Mutating a nanobody against the Jg22431 protein of Pararge aegeria aegeria

Target, Jg22431: MNMSKTKIMSNAHVPRHPIIVGNSALEIVDEYIYLGHTIQLGRSNFEKEVNRRIQLGWAAFGKLRDIFSSKIPQCLKTKVFEQCVLPVMTYGSETWSLTMGLIRRLRVTQRAMERAMLGVSLRDQIRNEEIRRRTRVTDIAQRVAKLKWQWAGHIARRTDGRWGLKVLEWRPRTGKRSVGRPQTRWTDDIRRVAGSRWRQAAQDRALWNSLQKTYVQQWTSIG

Starting nanobody: EVQLVESGGGLVQPGGSLRLSCTTSTSILDLYVMGWYRQAPGKQRELVASIAPGGYTDYADSMKGRFTISRDNARNTVFLEMNNLTTEDTAVYYCNANSLDDYDRRYNYWGQGTQVTVSS

This is the structural model for those sequences.
């Protein structure tokens, strides 16, 4: 076992303490690396990472502003955005616990970037539908949802028993749900589409691929 | 309902400086593009500067280099620092919050405005 890659992640609702495995004490962290991705625990950790990704996305956009404001065809600006800006904003997003609030923050950011790309002022009162029609940039919500669905299928098909998958499915046992939206697991949105046996469904690649559209629409159809 | 309250306007001599503030009633700076607009007598309201979630700023060409928009999320406040003012900067300055969300029926919010007067 590679001890440098083995860390015990904690839920924000569980006190931290060291865990002993073999002759080594493991470091308790807010995150865990699994399949080359950092897995965030706790809602506040996701919000910090999303904020950071938005800021890095704007930095990437800013470095490319001269290209976006140039006279090159829009389809080339779209490719530059999709290859140089979207990946920055969505890096590691497959590990996020998605909520409509998080999706909305990403979409608002993308809509502002698209307006900046087109040289459109907010006072021009051009609706988002028209902005989207002109840029034809991949919707960031669609991209994030696709990445998570595909990654969920990938990790469900692994048979090596990695701790990361078990941590991702963990749910707090601290009593009944409070009023309002309940505490969420990383898998809750996946289970809504594929059912409680979603890992079994993922073994059938054709079935999993056929469900992707439904999963993505969960996040893109209302906002 | 989002409410925007501007402050910091006043009378200033040419070449002077002012700092405008816009305080929001709720925490919206992570979801809204905030902007400063101005309207001189007899003219249309025009964008001065905007600041997006994540902090990206944009300025009207004529204000570039003289005006700076910034924000403080902890205090729910957006600022406009105006330097080297001329009489042509005399206007009512309005704070704006634009959700850029097609499904939010309250898609634009405006403050009441604050008067900036530049005269000797």
């Amino acid at each position: 076992m590679n001890m440098s890659k083995t860390k015990i992640m904690s839920n924000a609702h569980v006190p931290r303490h060291p865990i002993i495995v073999g002759n080594s004490a493991l470091e308790i962290v807010d995150e865990y690396i699994y399949l080359g991705h950092t897995i965030q625990l706790g809602r506040s950790n996701f919000e910090k990472e999303v904020n950071r990704r938005i800021q890095l996305g704007w930095a990437a956009f800013g470095k490319l502003r001269d290209i976006f404001s140039s006279k090159i065809p829009q389809c080339l600006k779209t490719k530059v955005f999709e290859q140089c800006v979207l990946p920055v904003m969505t890096y590691g997003s497959e590990t996020w616990s998605l909520t409509m609030g998080l999706i909305r923050r990403l979409r608002v950011t993308q809509r502002a970037m698209e307006r900046a790309m087109l040289g459109v002022s907010l006072r021009d009162q051009i609706r988002n539908e028209e902005i989207r029609r002109r840029t034809r940039v991949t919707d960031i919500a669609q991209r994030v949802a696709k990445l998570k669905w595909q990654w969920a299928g990938h990790i469900a098909r692994r048979t090596d028993g990695r701790w990361g998958l078990k941590v991702l499915e963990w749910r707090p046992r601290t009593g009944k749900r409070s009023v309002g939206r309940p505490q969420t697991r990383w898998t809750d949105d996946i289970r809504r589409v594929a059912g409680s046996r979603w890992r079994q469904a993922a073994q059938d690649r054709a079935l999993w691929n056929s469900l992707q559209k439904t999963y993505v629409q969960q996040w893109t159809s209302i906002g | 309902e989002v409410q925007l309250v501007e402050s910091g306007g006043g009378l200033v001599q040419p070449g002077g400086s002012l700092r405008l503030s816009c305080t929001t009633s709720t925490s919206i700076l992570d979801l809204y593009v905030m902007g400063w607009y101005r309207q001189a007598p007899g003219k249309q309201r025009e964008l001065v500067a905007s600041i997006a979630p994540g902090g990206y700023t944009d300025y009207a060409d004529s204000m570039k280099g003289r005006f700076t928009i910034s924000r403080d999320n902890a205090r729910n406040t957006v600022f406009l620092e105006m330097n080297n003012l001329t009489t042509e900067d005399t206007a009512v300055y309005y704070c704006n919050a634009n959700s850029l969300d097609d499904y939010d029926r309250r898609y634009n919010y405006w403050g009441q405005g604050t008067q900036v007067t530049v005269s000797s």

The site was a largely helical, arginine-rich surface with an adjoining loop. In the nanobody's first binding loop, CDR1, Leu31 lay against target Arg105 and Val33 against target Leu122. CDR2 covered target Trp58, Phe61 and Arg65, while the framework met target Arg123. CDR3 reached along the target helix from Arg104 to Arg115 and also touched target Asn128 and Ile222.

All structures here were modeled, and every effect on binding was a computed estimate that had not been tested by experiment. Residues were numbered sequentially along each chain, without an antibody numbering scheme. Each candidate was made from, and compared with, the parent sequence, meaning the best design up to that point.

1. Tyr56Ile + Asp102Gln was predicted to weaken binding. In the parent sequence, Tyr56 of CDR2 rested against target Trp58 and Phe61, and Asp102 of CDR3 hydrogen-bonded to target Asn128. The candidate could not be placed reliably on the target, so its new contacts were unknown. Losing either the aromatic ring or the negative charge could have been responsible.

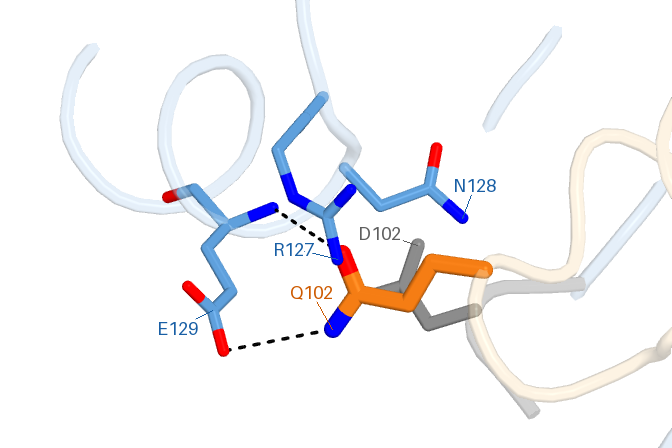
Asp102Gln is shown near target Arg127, Asn128 and Glu129, with the old side chain in gray, the new one in orange and target residues in blue. Dashes in these pictures mark polar contacts in a single prediction; the text goes by what most predictions agree on, which may be fewer bonds.

2. Asp58Asn + Asp102Val was also predicted to weaken binding. The first mutation removed the charge with which CDR2 Asp58 formed a salt bridge to target Arg65, and the second removed the side chain that hydrogen-bonded to target Asn128. No dependable complex emerged. Giving up acidic groups beside so many arginines was a plausible cost, though neither mutation could be blamed separately.

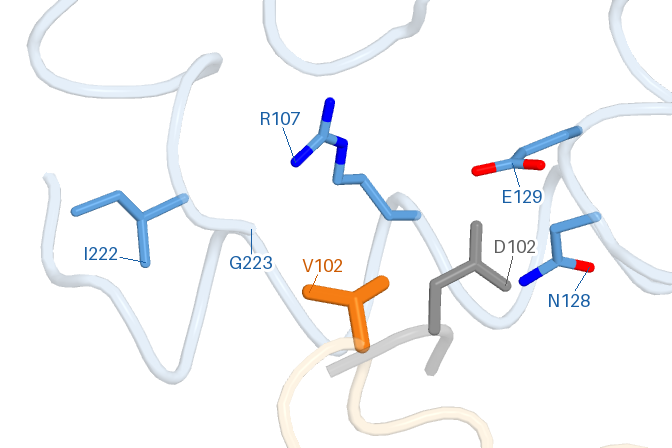
Asp102Val is overlaid on the parent's pose, with target Arg107, Asn128, Glu129 and Ile222.

3. The next candidate, Tyr56Pro + Ser99Thr, was predicted to weaken binding. Its position on the target was uncertain. Ser99 in CDR3 had made no lasting contact, whereas Tyr56 had lain against target Trp58 and Phe61. Proline lacks an aromatic face and restricts the backbone, which made it the likelier, but unproven, cause.

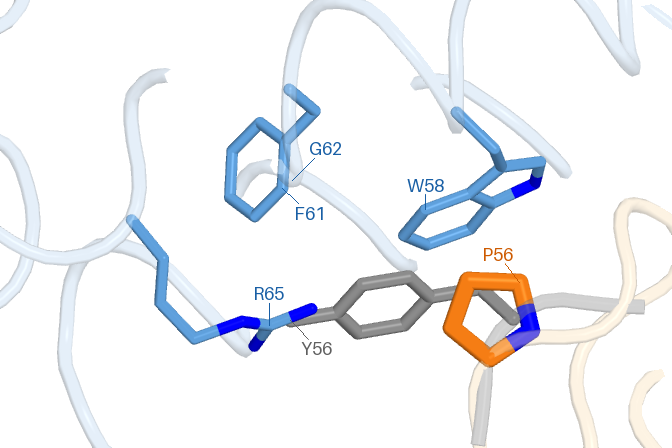
Tyr56Pro is shown with target Trp58, Phe61, Gly62 and Arg65.

4. On its own, Leu100Trp was predicted to weaken binding. Leu100 of CDR3 had nestled among target Val108, Arg111, Ala112 and Arg115, with a backbone hydrogen bond to target Asn128. The candidate had no well-defined binding mode, suggesting that tryptophan's double ring was too bulky for this space.

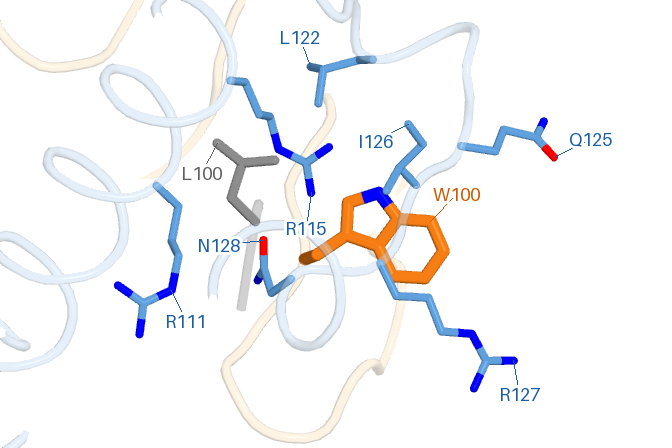
Leu100Trp is shown with target Arg111, Arg115, Leu122 and Asn128.

5. Placing an acid at the same position, Leu100Glu, was predicted to weaken binding and left the complex unresolved. Target Arg111 and Arg115 might have seemed natural partners for glutamate. However, arginine also has a hydrocarbon stem, and with target Val108 and Ala112 these stems probably formed a nonpolar recess where burying a charge was costly.

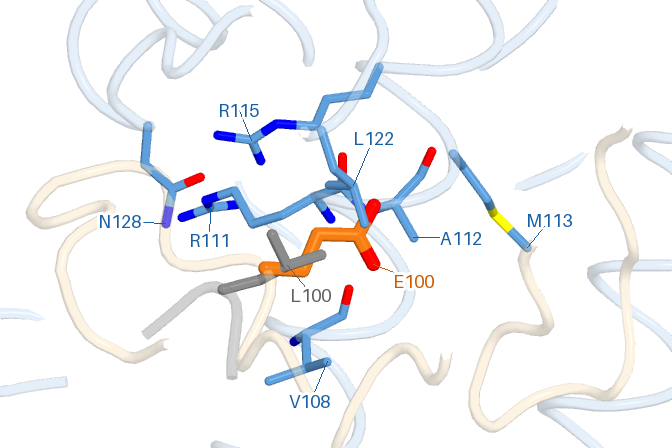
Leu100Glu is overlaid on the parent's pose among target Val108, Arg111, Ala112 and Arg115.

6. Leu100Tyr was likewise predicted to weaken binding. No trustworthy contacts could be assigned to the tyrosine. As with tryptophan, a large, flat ring seemed a poor substitute for branched leucine against the target helix.

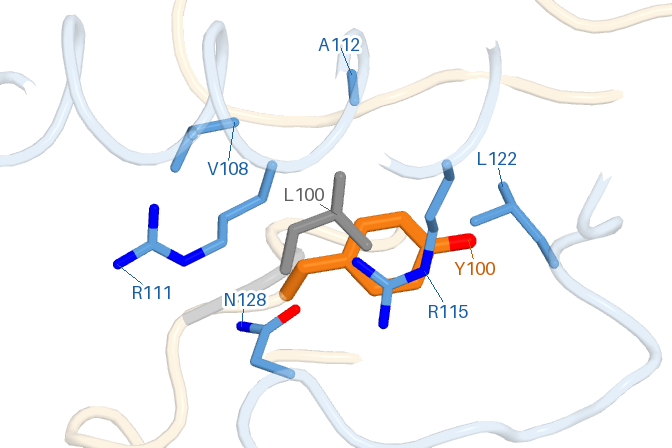
Leu100Tyr is superimposed on the parent's pose beside target Val108, Arg111, Ala112 and Arg115.

7. In CDR1, Leu31Tyr was predicted to strengthen binding greatly. Leucine had touched only target Arg105, while tyrosine spread across target Gly101, Arg104 and Arg105. Its ring probably suited the arginine side chains and the open surface left by glycine. Elsewhere, binder Asp102 gained hydrogen bonds to the backbone of target Asn128 and Glu129. The gain came even though binder Asn98 left target Leu122 and binder Asp101 lost its packing and salt bridge with target Arg104. This candidate became the parent sequence.

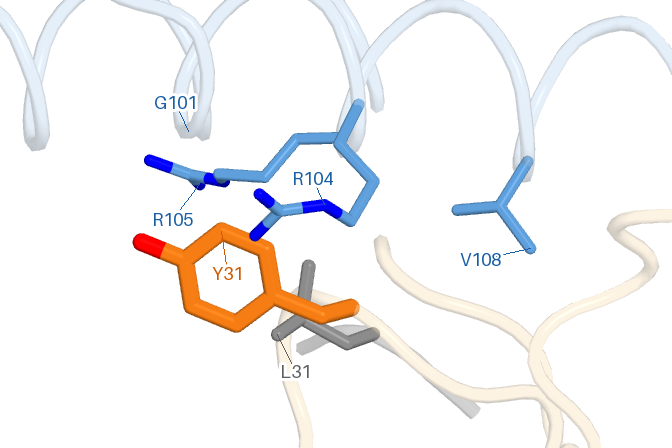
Leu31Tyr is shown with target Gly101, Arg104, Arg105 and Val108.

8. Made in the new parent sequence, Leu100Phe was predicted to weaken binding sharply. Leucine's fit among target Val108, Arg111, Ala112 and Arg115 gave way to an uncertain arrangement. Because phenylalanine is also nonpolar, the result suggested that this position required a particular size and shape as well as hydrophobicity.

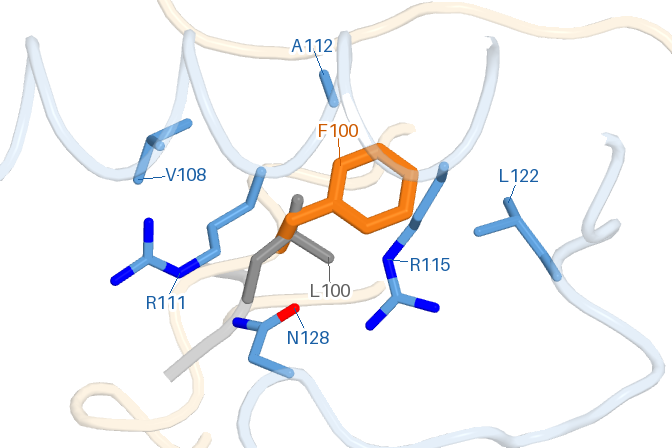
Leu100Phe is shown among target Val108, Arg111, Ala112 and Arg115.

9. Together, Tyr31Phe + Gly54Asp were predicted to weaken binding greatly. The nanobody shifted, and Phe31 lay against target Asn51, Ile54 and Gln55, away from tyrosine's former partners. In CDR2, Gly54 had only grazed the target, whereas Asp54 contacted target Trp58 and Gly62 and formed a salt bridge with target Arg65. Binder Asp30 and Leu47 also gained contacts, but binder Ala52 and Pro53 lost their hold on target Trp58, and Pro53 left target Val108. The new interactions apparently did not repay those lost, and either mutation could have driven the shift.

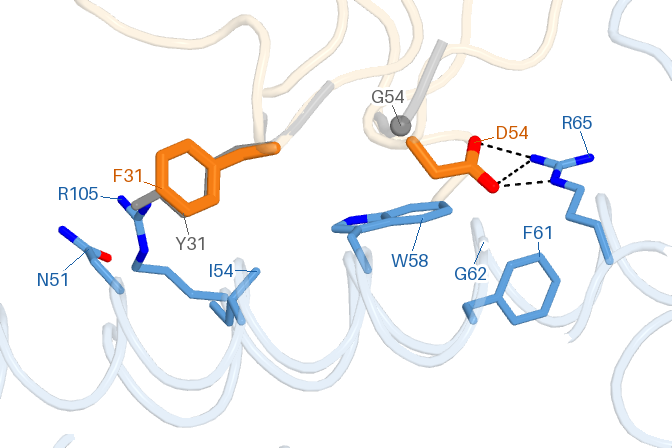
Tyr31Phe + Gly54Asp is shown with the old binder overlaid on the new pose, near target Asn51, Ile54, Trp58, Gly62 and Arg65.

10. Tyr56Leu was predicted to weaken binding markedly. In this parent sequence, Tyr56 leaned on target Trp58 and hydrogen-bonded to target Arg65. The candidate could not be positioned with confidence. Leucine offered neither a ring nor a hydroxyl, so nonpolar bulk alone seemed insufficient, consistent with the earlier candidates carrying isoleucine or proline here.

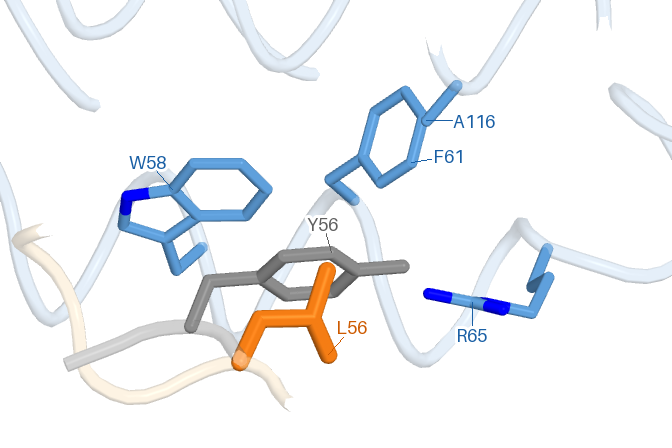
Tyr56Leu is shown beside target Trp58, Phe61 and Arg65.

11. A change to a small polar residue, Leu100Ser, was predicted to weaken binding severely. No reliable bound arrangement was found. Serine probably left the recess around target Val108 and Ala112 unfilled. Smaller, charged and aromatic replacements had thus all fared worse than leucine.

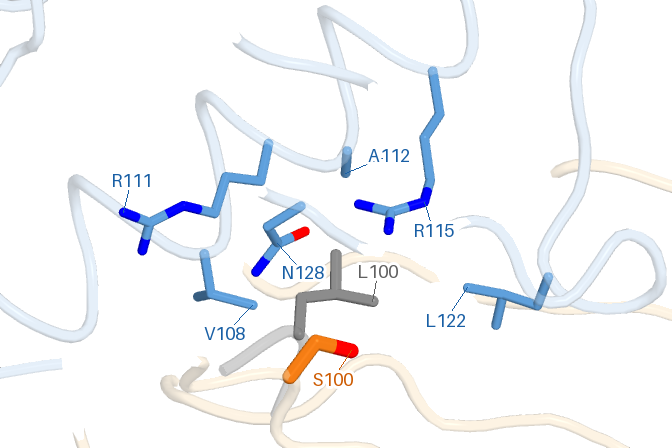
Leu100Ser is laid over the parent's pose with target Val108, Arg111, Ala112 and Arg115.

12. The mutation Asp102Ser was predicted to weaken binding greatly. Aspartate had rested against target Arg127 and Asn128 and hydrogen-bonded to the backbone of target Asn128 and Glu129. Serine's contacts could not be established, but it probably lacked the reach and charge to hold this loop. The earlier pairs containing glutamine or valine here also fitted a preference for a carboxylate.

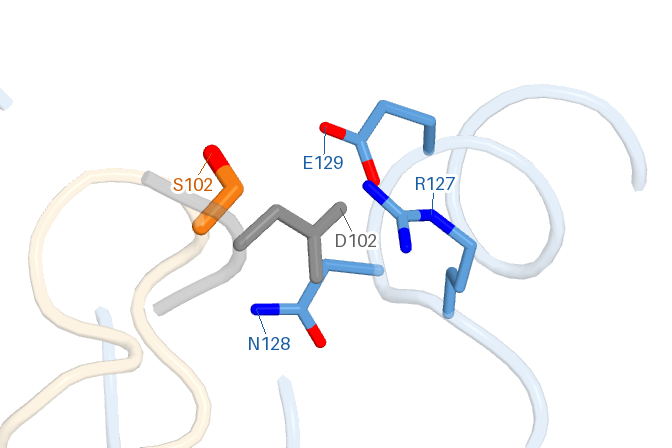
Asp102Ser is shown next to target Arg127, Asn128 and Glu129.

13. In CDR2, Pro53Arg was predicted to weaken binding substantially. Proline had touched target Val108 and made a backbone hydrogen bond to target Trp58, whereas the candidate found no convincing placement. Arginine may have loosened the loop while bringing a long, positive side chain toward an already basic surface.

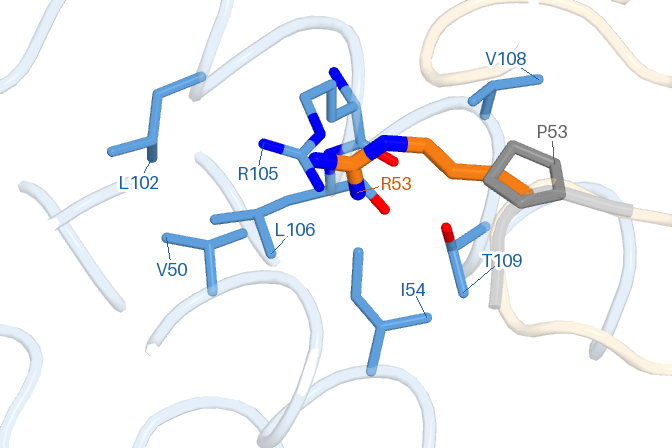
Pro53Arg is overlaid on the parent's pose near target Ile54, Arg105, Val108 and Thr109.

14. Combining Val33Arg + Tyr56Gly was predicted to weaken binding by a wide margin. The first mutation put a charge where CDR1 valine had met nonpolar target Leu122, and the second deleted the side chain that engaged target Trp58 and Arg65. The resulting complex was too uncertain to interpret. Since replacing Tyr56 alone had already been costly, this said little about position 33.

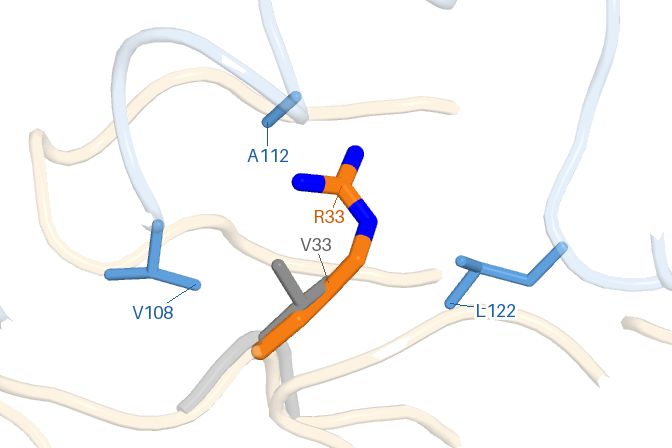
Val33Arg is superimposed on the parent's pose with target Val108, Ala112 and Leu122.

15. Tyr103Gly, in CDR3, was predicted to strengthen binding. Tyrosine had lain against Gly223, the target's last residue, which glycine only brushed. Binder Tyr31 also lost contact with target Arg104, and binder Asp102 lost its hydrogen bond to target Glu129. The contacts therefore did not explain the gain, although glycine might have eased strain in the loop. The mutation joined Leu31Tyr in the parent sequence.

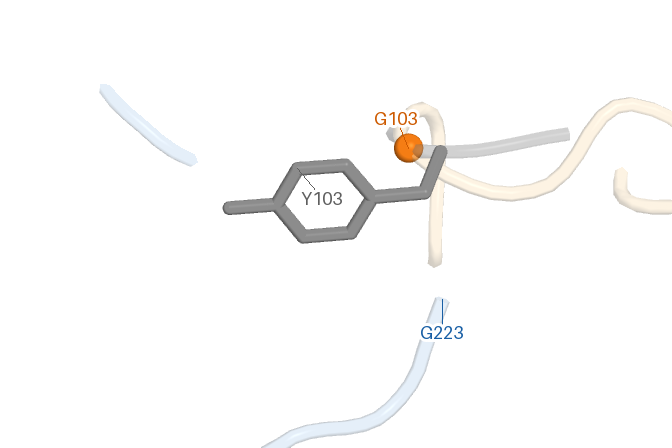
Tyr103Gly is shown beside target Gly223.

16. Farther along CDR3, Arg106Tyr + Tyr107Pro was predicted to strengthen binding. Neither original residue had made a persistent target contact, nor did Pro107, but Tyr106 settled against target Arg104. That arginine also regained contact with binder Tyr31 and acquired packing and a hydrogen bond from binder Tyr32, while binder Leu100 lost contact with target Val108. Exchanging a positive charge for a ring may have favored the approach to Arg104, and proline may have shaped the loop. Their contributions were not separated, and both were carried forward.

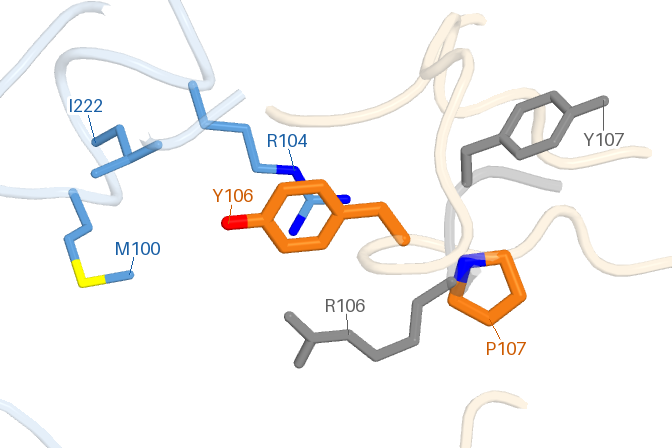
Arg106Tyr + Tyr107Pro is shown with target Met100, Arg104 and Ile222.

17. Back in CDR1, Tyr32Ile was predicted to weaken binding sharply. Tyrosine had both lain against and hydrogen-bonded to target Arg104, whereas isoleucine merely skimmed target Val108. Binder Tyr31 also lost contact with target Arg104, and the binder's own Arg105 came close to that like charge. Tyr32 therefore appeared to help organize the interface around this target arginine, and it was retained.

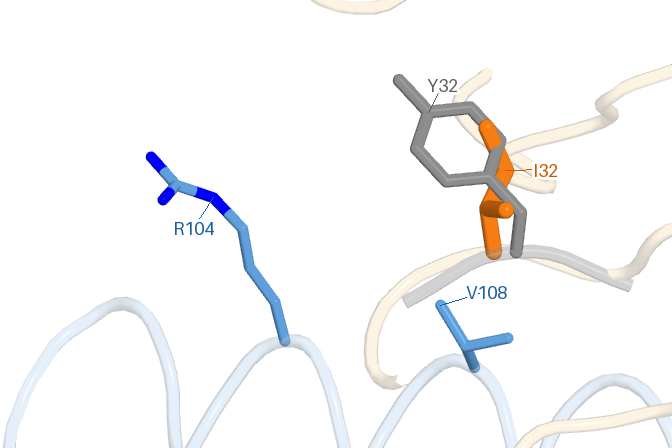
Tyr32Ile is shown with target Arg104 and Val108.

The best design was candidate 16, which carried Leu31Tyr + Tyr103Gly + Arg106Tyr + Tyr107Pro. Together these mutations were predicted to strengthen binding greatly over the starting nanobody, and the interface was modeled with confidence.

Final nanobody: EVQLVESGGGLVQPGGSLRLSCTTSTSILDYYVMGWYRQAPGKQRELVASIAPGGYTDYADSMKGRFTISRDNARNTVFLEMNNLTTEDTAVYYCNANSLDDGDRYPNYWGQGTQVTVSS

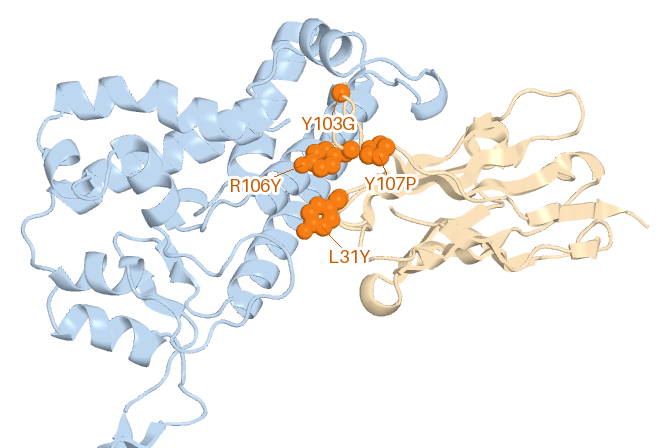
The whole final complex is shown with the target in pale blue, the binder in pale orange and the side chains that differ from the start as orange spheres.

Against this target, the predictions favored tyrosines facing the helix around target Arg104 and Arg105, supplied by binder positions 31, 32 and 106. Single mutations supported Tyr31 and Tyr32, while Tyr106 was assessed only alongside Pro107. They also favored leucine at binder position 100 against target Arg111, Ala112 and Arg115, aspartate at 102 for the backbone of target Asn128 and Glu129, and glycine over tyrosine at 103. In CDR2, they favored keeping Pro53 and Tyr56 around target Trp58, with the tyrosine also reaching target Arg65. Binder Val33 against target Leu122 and framework hydrogen bonds to target Arg123 extended the modeled interface, though their importance was never isolated.

The predictions disfavored aromatic, acidic or small polar replacements for binder Leu100, aliphatic residues in place of Tyr32 or Tyr56, loss of the acid at 102, and arginine at 53. Although the site was rich in arginine, side-chain shape and well-placed hydrogen bonds appeared to be better guides to predicted binding than simply adding negative charge.